Side-chain edits in a nanobody designed against a Planctomycetota RNA-binding protein

The target is an RNA-binding protein from a Planctomycetota bacterium, and the sequence used may represent one domain of it.

Target sequence: MAGSNEISRRDGLTLAQAVKAAGLAETGGQGKFIIREGQIRVNGVPETKPGAQLKVGDRIAMDGEPEWIVTE

The binder is a nanobody (VHH) of 119 residues.

Starting design: QVQLVESGGGLVQAGGSLRLSCTASGRTVSDLDMAWFRQAPGKEREFLATVTGRDGKPYYMDSVKGRFTISRDKGKNTVYLQMDSLKPEDTAVYYCTAAESEDSDYDYWGQGTQVTVSS

In silico complex, binder last:
């Protein structure tokens, strides 16, 4: 089975950190902007707070990009 | 703790220009992600633009891109919003905001300054 797009939560993970880790943004500033712009969905719902804490099982999506899932 | 004070609002005719200022205290503006929001009567707050503390790079929403410019003056600990080609729909209370880091929300807000654009 092909590997999935996963980001480990470990000690805590904000949406801004996840967007950068997923390669959806090149820099932290760009990532914060695309979140504020409304391009990022968490569990299908637009999330505009860069500091939103993610939980194991959360799904992060942006149009035109593969979906990512938060893991342990 | 961070305090933000906006100034420079006022009445301007359509097509005109205005520069808003935001002076920060408690923290250096180059250590914060700074942003401008606005709220027109009966509407939700609208995010307009941000400049990051880390690299000083600005980002603009499409509604203001090419018309508004964010800049900083570290010596005065101040962030500016230069607004050109103003339209009546730009009428709103404008808020200076700050986030402590690239990982945090814009939790610090000024009291706002009124901008009114007449036709």
């Amino acid at each position: 089975m092909a590997g999935s797009n996963e980001i480990s939560r470990r000690d805590g993970l904000t949406l801004a950190q996840a967007v950068k880790a997923a390669g959806l943004a090149e820099t932290g500033g760009q990532g914060k902007f695309i979140i504020r712009e409304g391009q990022i969905r968490v569990n299908g719902v637009p999330e505009t707070k860069p500091g939103a804490q993610l939980k194991v099982g959360d799904r992060i999506a942006m149009d035109g990009e593969p979906e990512w899932i938060v893991t342990e | 703790q961070v305090q933000l004070v906006e100034s420079g609002g006022g009445l301007v005719q359509a097509g005109g220009s205005l520069r808003l200022s935001c002076t920060a205290s408690g923290r250096t503006v180059s250590d914060l992600d700074m942003a401008w929001f606005r709220q027109a009567p009966g509407k939700e707050r609208e995010f307009l633009a941000t400049v990051t503390g880390r690299d000083g790079k600005p980002y603009y929403m499409d509604s203001v891109k090419g018309r508004f410019t964010i800049s900083r003056d570290k010596g005065k600990n101040t962030v500016y919003l230069q607004m050109d080609s103003l339209k009546p729909e730009d009428t709103a209370v404008y808020y200076c905001t700050a986030a402590e880091s690239e990982d945090s929300d814009y939790d610090y807000w000024g009291q706002g300054t009124q901008v009114t654009v007449s036709s």

Residues are numbered sequentially along each chain, without an antibody numbering scheme. The site centres on a target helix carrying Gly28, Gly29, Gln30, Lys32, Phe33, Arg36 and Glu37, flanked by Gln17 and Lys20 on another helix and by a loop containing Lys49 and Gly51. Nothing was tested experimentally: all structures and effects on binding are computed. Each round edits the best design so far and is compared with it.

1. Introducing Y59Q in CDR2 is predicted to lower binding. Tyr59 lies against target Gly29, Gln30 and Phe33 and hydrogen-bonds to the Gln30 backbone. Glutamine still touches Phe33 and bonds to the Gly29 backbone instead, but covers less of the helix, which suggests that the ring's broad surface matters. Tyr59 stays.

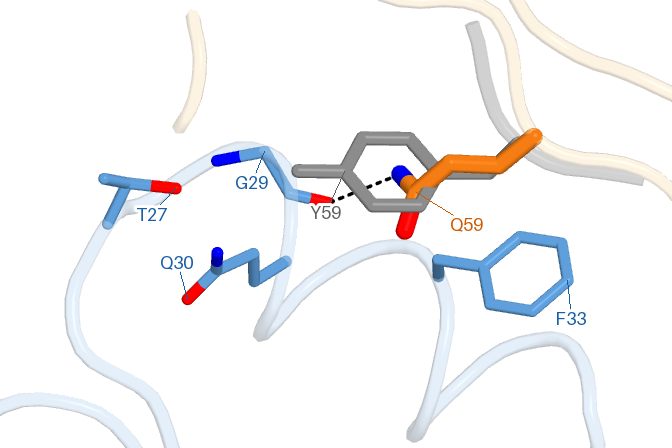
Y59Q beside target Thr27, Gly29, Gln30 and Phe33, with the old side chain in gray, the new one in orange and target residues in blue. In every panel, a dashed line is a polar contact in that particular model; the description keeps to bonds found in a majority of the models.

2. The binder bearing D105W in CDR3 falls far below the starting design in the prediction. Asp105 rests against target Lys49 and hydrogen-bonds to the Gly51 backbone, whereas the variant cannot be placed reliably. A bulky indole may be a poor substitute for a small hydrogen-bond acceptor at this loop, and the edit is dropped.

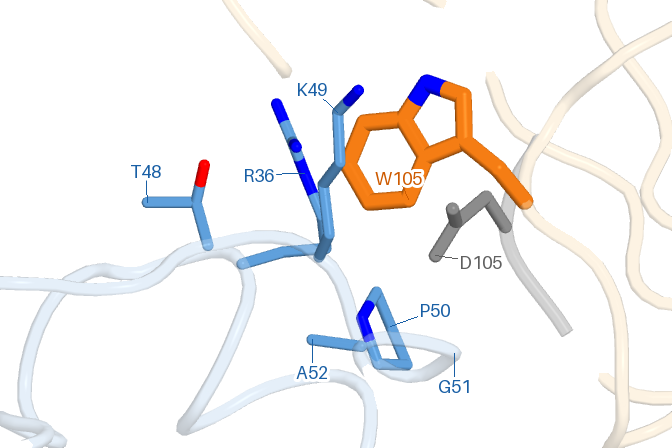
D105W laid onto the earlier pose, near target Lys49, Pro50 and Gly51.

3. With Y59D, the expected result is a much weaker binder. Tyrosine's contacts with target Gly29, Gln30 and Phe33 give way to an uncertain binding arrangement. A short, charged side chain probably covers this uncharged patch poorly and is costly to bury there. The starting design stands.

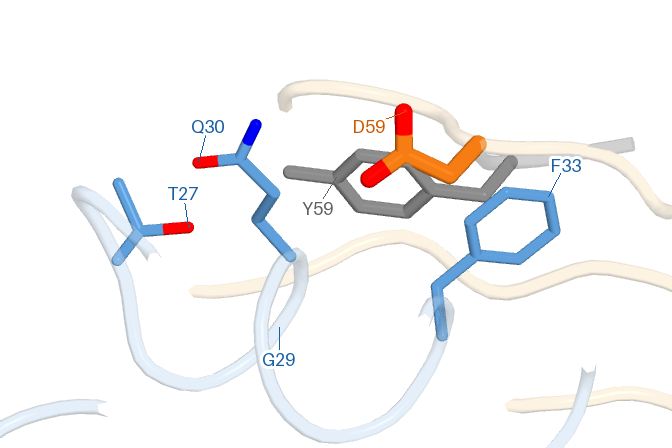
Y59D with target Thr27, Gly29, Gln30 and Phe33.

4. Introducing T52E in CDR2 and D103F in CDR3 is predicted to raise binding. Glu52 keeps threonine's contact with target Gly29 and adds hydrogen bonds to Thr27 and the Gln30 backbone. Phe103 gives up aspartate's hydrogen bond to target Gln17, but spreads across Ala16, Gln17 and Lys20 while its backbone bonds to Thr14. Elsewhere, binder Thr50 meets target Phe33 and binder Glu102 gains hydrogen bonds to Gly28 and Lys32, although Tyr59 loses touch with target Gly29 and Tyr106 with Arg36. Longer polar reach and wider nonpolar cover could both contribute. The pair is carried forward.

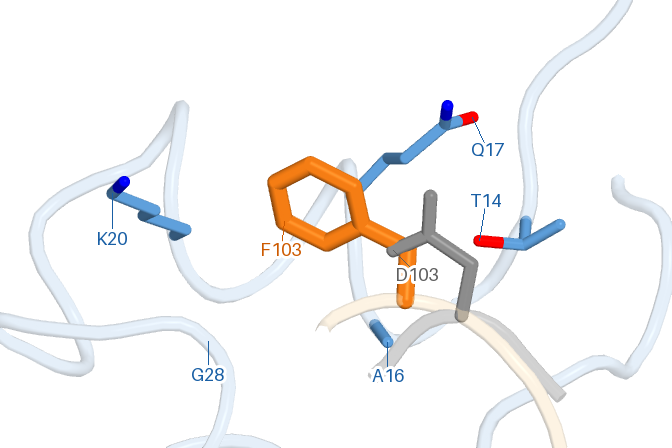
D103F with target Thr14, Ala16, Gln17, Lys20 and Gly28.

5. The binder bearing S104Y and D105Y, both in CDR3, is predicted to perform far worse than the best design so far. Ser104 only grazes target Lys32 and Pro50, and Asp105 bonds to the Gly51 backbone. With the tyrosines, no dependable pose emerges. Adjacent rings may crowd this loop, though their effects cannot be separated, and neither is kept.

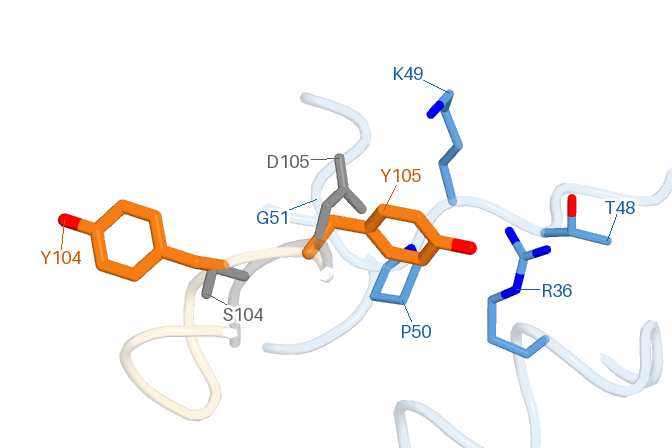
S104Y and D105Y laid onto the earlier pose, near target Arg36, Lys49, Pro50 and Gly51.

6. The CDR3 pair E102R and Y106F gives what is expected to be a much poorer binder, and its position on the target is unresolved. Glu102 forms a salt bridge with target Lys20 and hydrogen-bonds to Gly28 and Lys32, while Tyr106 leans on Lys32. Arginine would bring positive charge near these lysines, a plausible penalty, but the missing tyrosine hydroxyl may also count. Both edits are discarded.

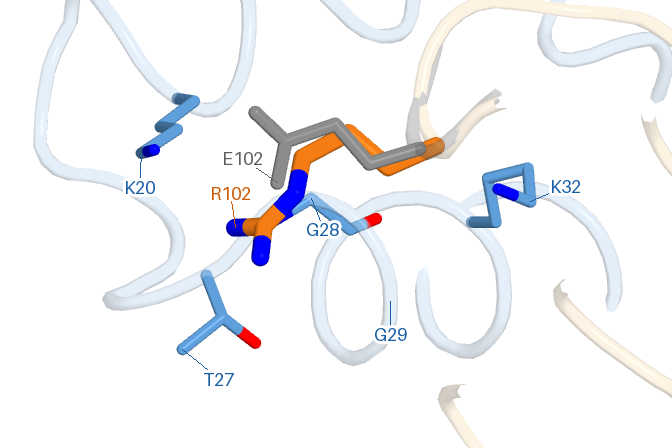
E102R laid onto the earlier pose, near target Lys20, Gly28 and Lys32.

7. Introducing D33W in CDR1 is predicted to strengthen binding. Asp33 touches target Lys32 and forms a salt bridge with it; tryptophan keeps the contact without the bridge. Binder Glu52 gains a bond to the target's Gly29 backbone, and Tyr59 and Tyr106 regain Gly29 and Arg36, respectively. An indole can shelter the hydrocarbon part of a lysine, which here may be worth more than the charge pair. Trp33 is carried forward.

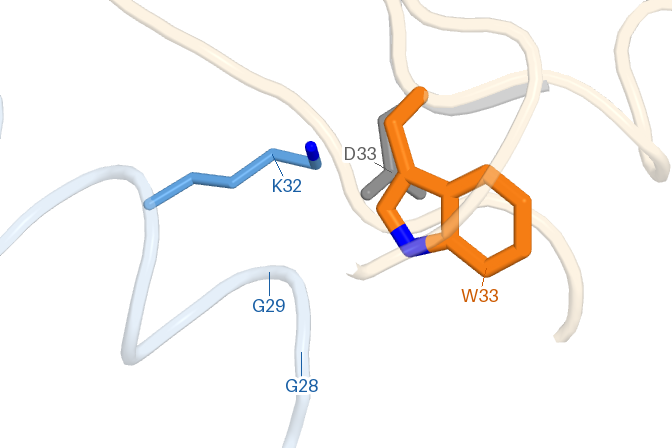
D33W with target Gly28, Gly29 and Lys32.

8. The binder bearing E52L and Y59F ranks far below the best design so far in predicted binding, with no trustworthy pose. Leucine cannot make the side-chain hydrogen bonds from Glu52 to target Thr27 and the backbone of Gly29 and Gln30. Phenylalanine retains the ring that Tyr59 lays on the helix but lacks its hydroxyl. Lost polar groups are a likely cause, although neither edit is isolated. Both are rejected.

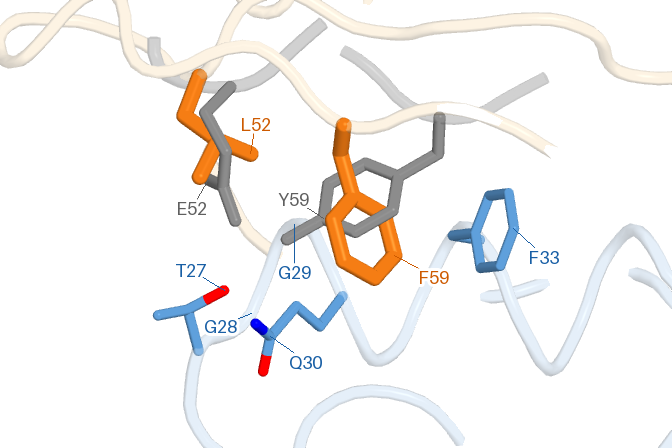
E52L and Y59F with target Thr27, Gly28, Gly29, Gln30 and Phe33.

9. With R54A and D55N in CDR2, the prediction is a better binder. Neither position holds a steady contact with the target before or after the change, so the contacts do not explain the gain. Arg54 lay near the like charge of target Lys20 in the starting design, but that is at most a hint. Both edits join the best design so far.

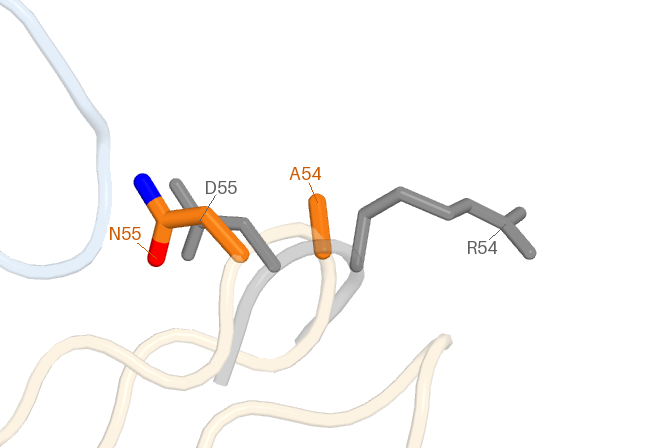
R54A and D55N, with no target residue close enough to be drawn.

10. Introducing E102H and D105H is predicted to reduce binding sharply, and the variant has no well-defined placement. Glu102 pairs with target Lys20, and Asp105 bonds to the Gly51 backbone. Histidine is mostly neutral and differently shaped, so it probably reproduces these interactions poorly. Either edit could be responsible, and both acids stay.

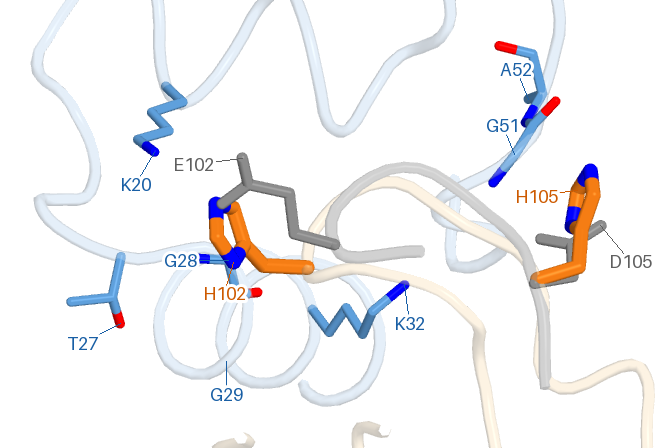
E102H and D105H laid onto the earlier pose, near target Lys20, Gly28, Lys32 and Gly51.

11. The binder bearing W33S performs far worse than the best design so far in the calculation. Serine hydrogen-bonds to target Lys32 where tryptophan lay against it. Binder Glu52 still touches target Gly29 but loses its bond there, and Glu102 loses its bonds to Gly28 and Lys32. Serine offers neither tryptophan's surface nor aspartate's charge, which may explain why its new bond does not compensate. Trp33 remains.

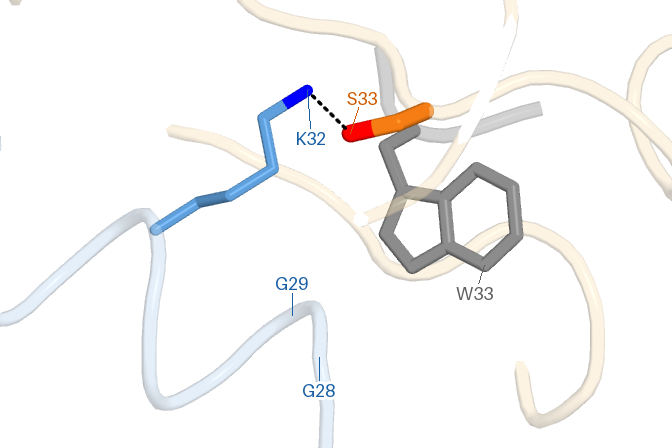
W33S with target Gly28, Gly29 and Lys32.

12. Together, S101T and Y106H in CDR3 are expected to make a far weaker binder, for which no reliable pose is found. Ser101 bonds to target Lys32 through its backbone, which threonine could also do. Tyr106 lies against Lys32 and Arg36, which a smaller, more polar imidazole may cover less well. The pair is not kept.

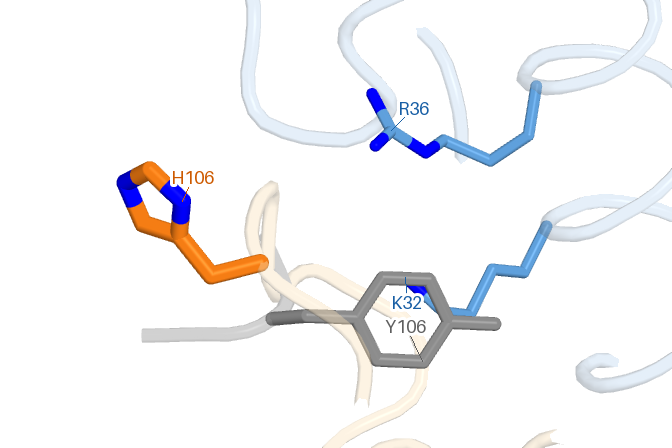
Y106H with target Lys32 and Arg36.

13. Introducing D105I is predicted to lower binding greatly. Asp105 touches target Gly51 and bonds to its backbone, whereas the isoleucine variant cannot be positioned with confidence. Since isoleucine is far smaller than tryptophan and fares similarly, loss of the carboxylate seems a better explanation than bulk alone. Asp105 is retained.

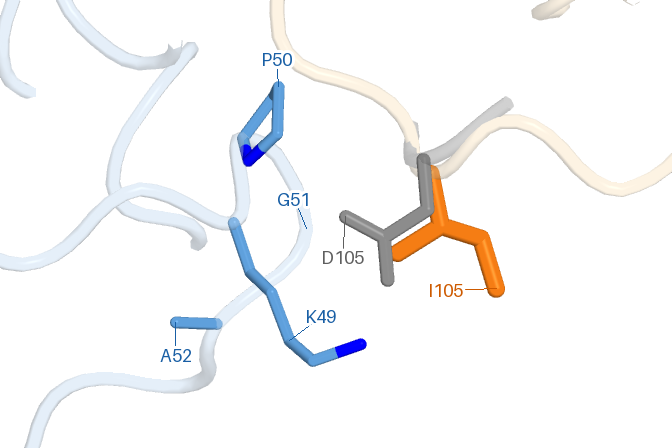
D105I laid onto the earlier pose, near target Lys49, Pro50, Gly51 and Ala52.

14. The binder bearing S101T alone is predicted to perform like the best design so far. The backbone hydrogen bond to target Lys32 survives, and the added methyl group makes no new contact. This points to Y106H as the likely cause of the loss in round 12. With no clear gain, Ser101 stays.

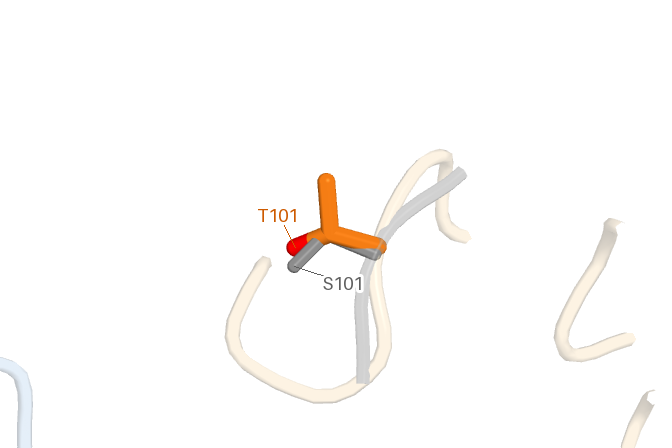
S101T, with no target residue close enough to be drawn.

15. With F103T, the expected result is a weaker binder. Threonine touches only target Gln17, giving up phenylalanine's contacts with Ala16 and Lys20 and the backbone bond to Thr14. Binder Glu102 also loses its bond to target Gly28, and Asp105 sits less closely against Gly51. The ring appears both to cover the helix and to steady its CDR3 neighbours, and it is kept.

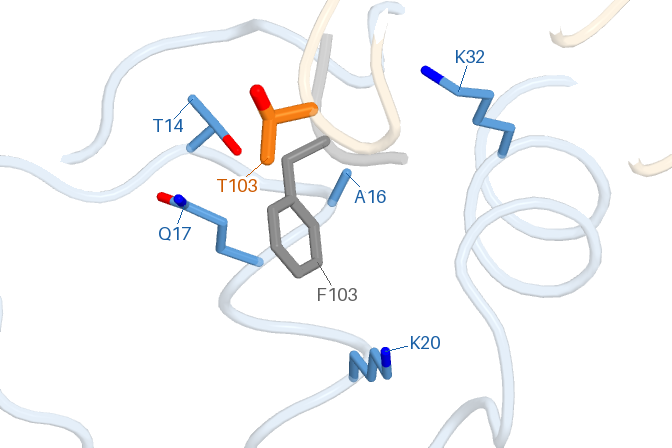
F103T with target Thr14, Ala16, Gln17, Lys20 and Lys32.

16. Introducing E52S and F103D is predicted to weaken binding severely, leaving the pose uncertain. Serine is probably too short for glutamate's bonds to target Thr27 and Gly29, and aspartate lacks the ring that covers Ala16, Gln17 and Lys20. The pair roughly undoes round 4, again without separating the positions, and is discarded.

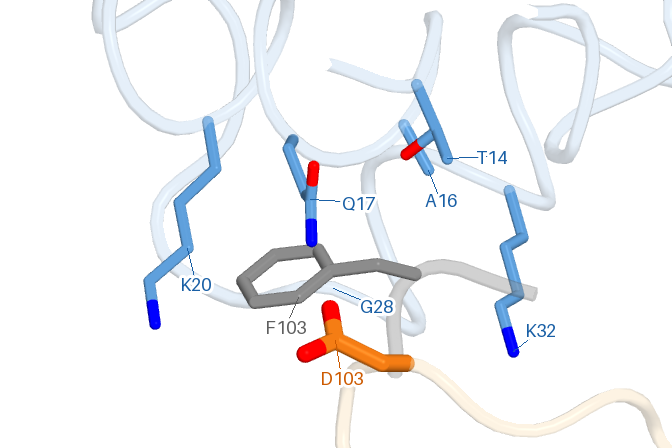
F103D with target Thr14, Ala16, Gln17 and Lys20.

17. The binder bearing Y59N underperforms the best design so far in predicted binding. Asparagine keeps tyrosine's contact with target Phe33 but not those with Gly29 and Gln30. Binder Thr50 also leaves Phe33, and Glu52 shifts its backbone partner from target Gly29 to Gln30. As with glutamine, a neutral amide seems better tolerated than aspartate but too small to replace the ring. Tyr59 stays.

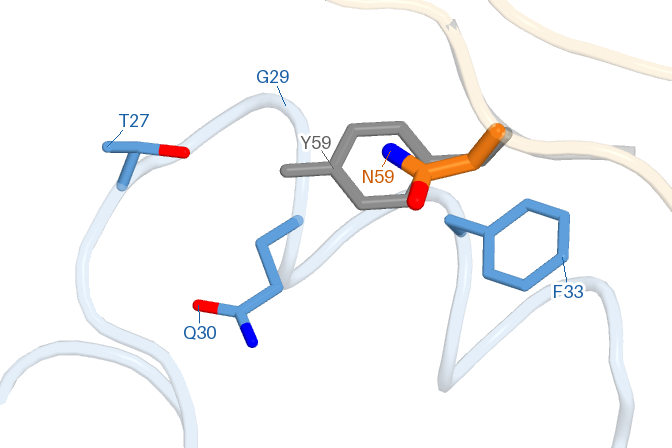
Y59N with target Thr27, Gly29, Gln30 and Phe33.

18. Combining Y59P and E102L is expected to give a much worse binder, with no settled placement on the target. Proline removes the ring lying on target Gly29, Gln30 and Phe33 and may distort the binder's backbone, while leucine cannot form glutamate's salt bridge with target Lys20. Either could account for the result, and neither is adopted.

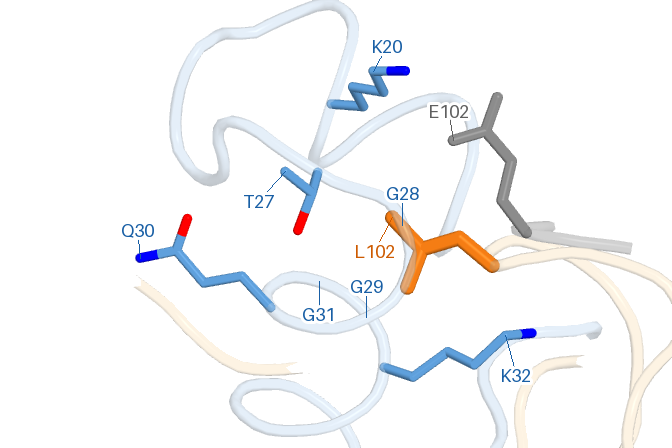
E102L laid onto the earlier pose, near target Lys20, Thr27, Gly28 and Lys32.

19. Introducing F103W and D105V is predicted to lower binding by a wide margin. Trp103 keeps target Lys20 but moves from Thr14, Ala16 and Gln17 towards Ala25, Thr27 and Gly28. Val105 touches Pro50 in place of aspartate's bond to Gly51. Binder Glu52 gains contacts with target Gly29 and Gln30, but Trp33 and Ser101 lose Lys32, and Thr50 loses Phe33. CDR3 seems to shift at the expense of the central contacts, though either edit could drive this. Both are dropped.

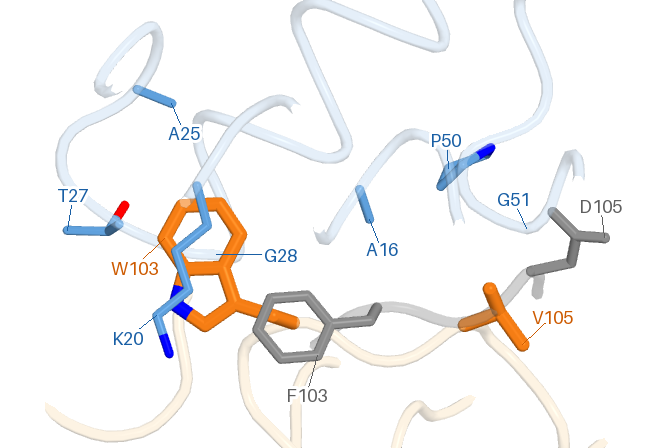
F103W and D105V with target Ala16, Lys20, Ala25, Thr27, Gly28, Pro50 and Gly51.

The best design overall is that of round 9, which carries D33W, T52E, R54A, D55N and D103F. It is predicted to bind far better than the starting design, and its interface is modelled with confidence.

Final design: QVQLVESGGGLVQAGGSLRLSCTASGRTVSDLWMAWFRQAPGKEREFLATVEGANGKPYYMDSVKGRFTISRDKGKNTVYLQMDSLKPEDTAVYYCTAAESEFSDYDYWGQGTQVTVSS

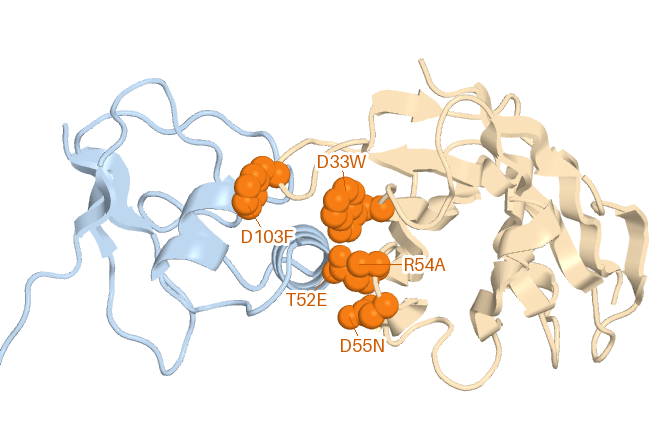
The whole final complex, with the target in pale blue, the binder in pale orange and the side chains that differ from the start as orange spheres.

The predictions favor a binder that lays aromatic side chains on the target's helices: Trp33 on target Lys32, Tyr106 on Lys32 and Arg36, Tyr59 on Gly29, Gln30 and Phe33, and Phe103 on Ala16, Gln17 and Lys20. Binder Phe37, Phe47, Thr50 and Met61 complete the surface around target Phe33, Arg36 and Glu37, but were never varied. Position 101 contributes through its backbone and accepts serine or threonine.

Around these rings, the predictions favor acidic side chains with specific partners: Asp105 at the target's Gly51 backbone, Glu102 at Lys20, and Glu52 at Thr27 and the Gly29 backbone. The evidence is firmest for Asp105, because the glutamates were only changed in paired edits. Ala54 and Asn55 are favored as a pair, for no evident structural reason. The changes to avoid are bulky or hydrophobic replacements for Asp105, smaller polar residues at binder positions 33, 59, 103 and probably 106, and, more tentatively, loss of either glutamate.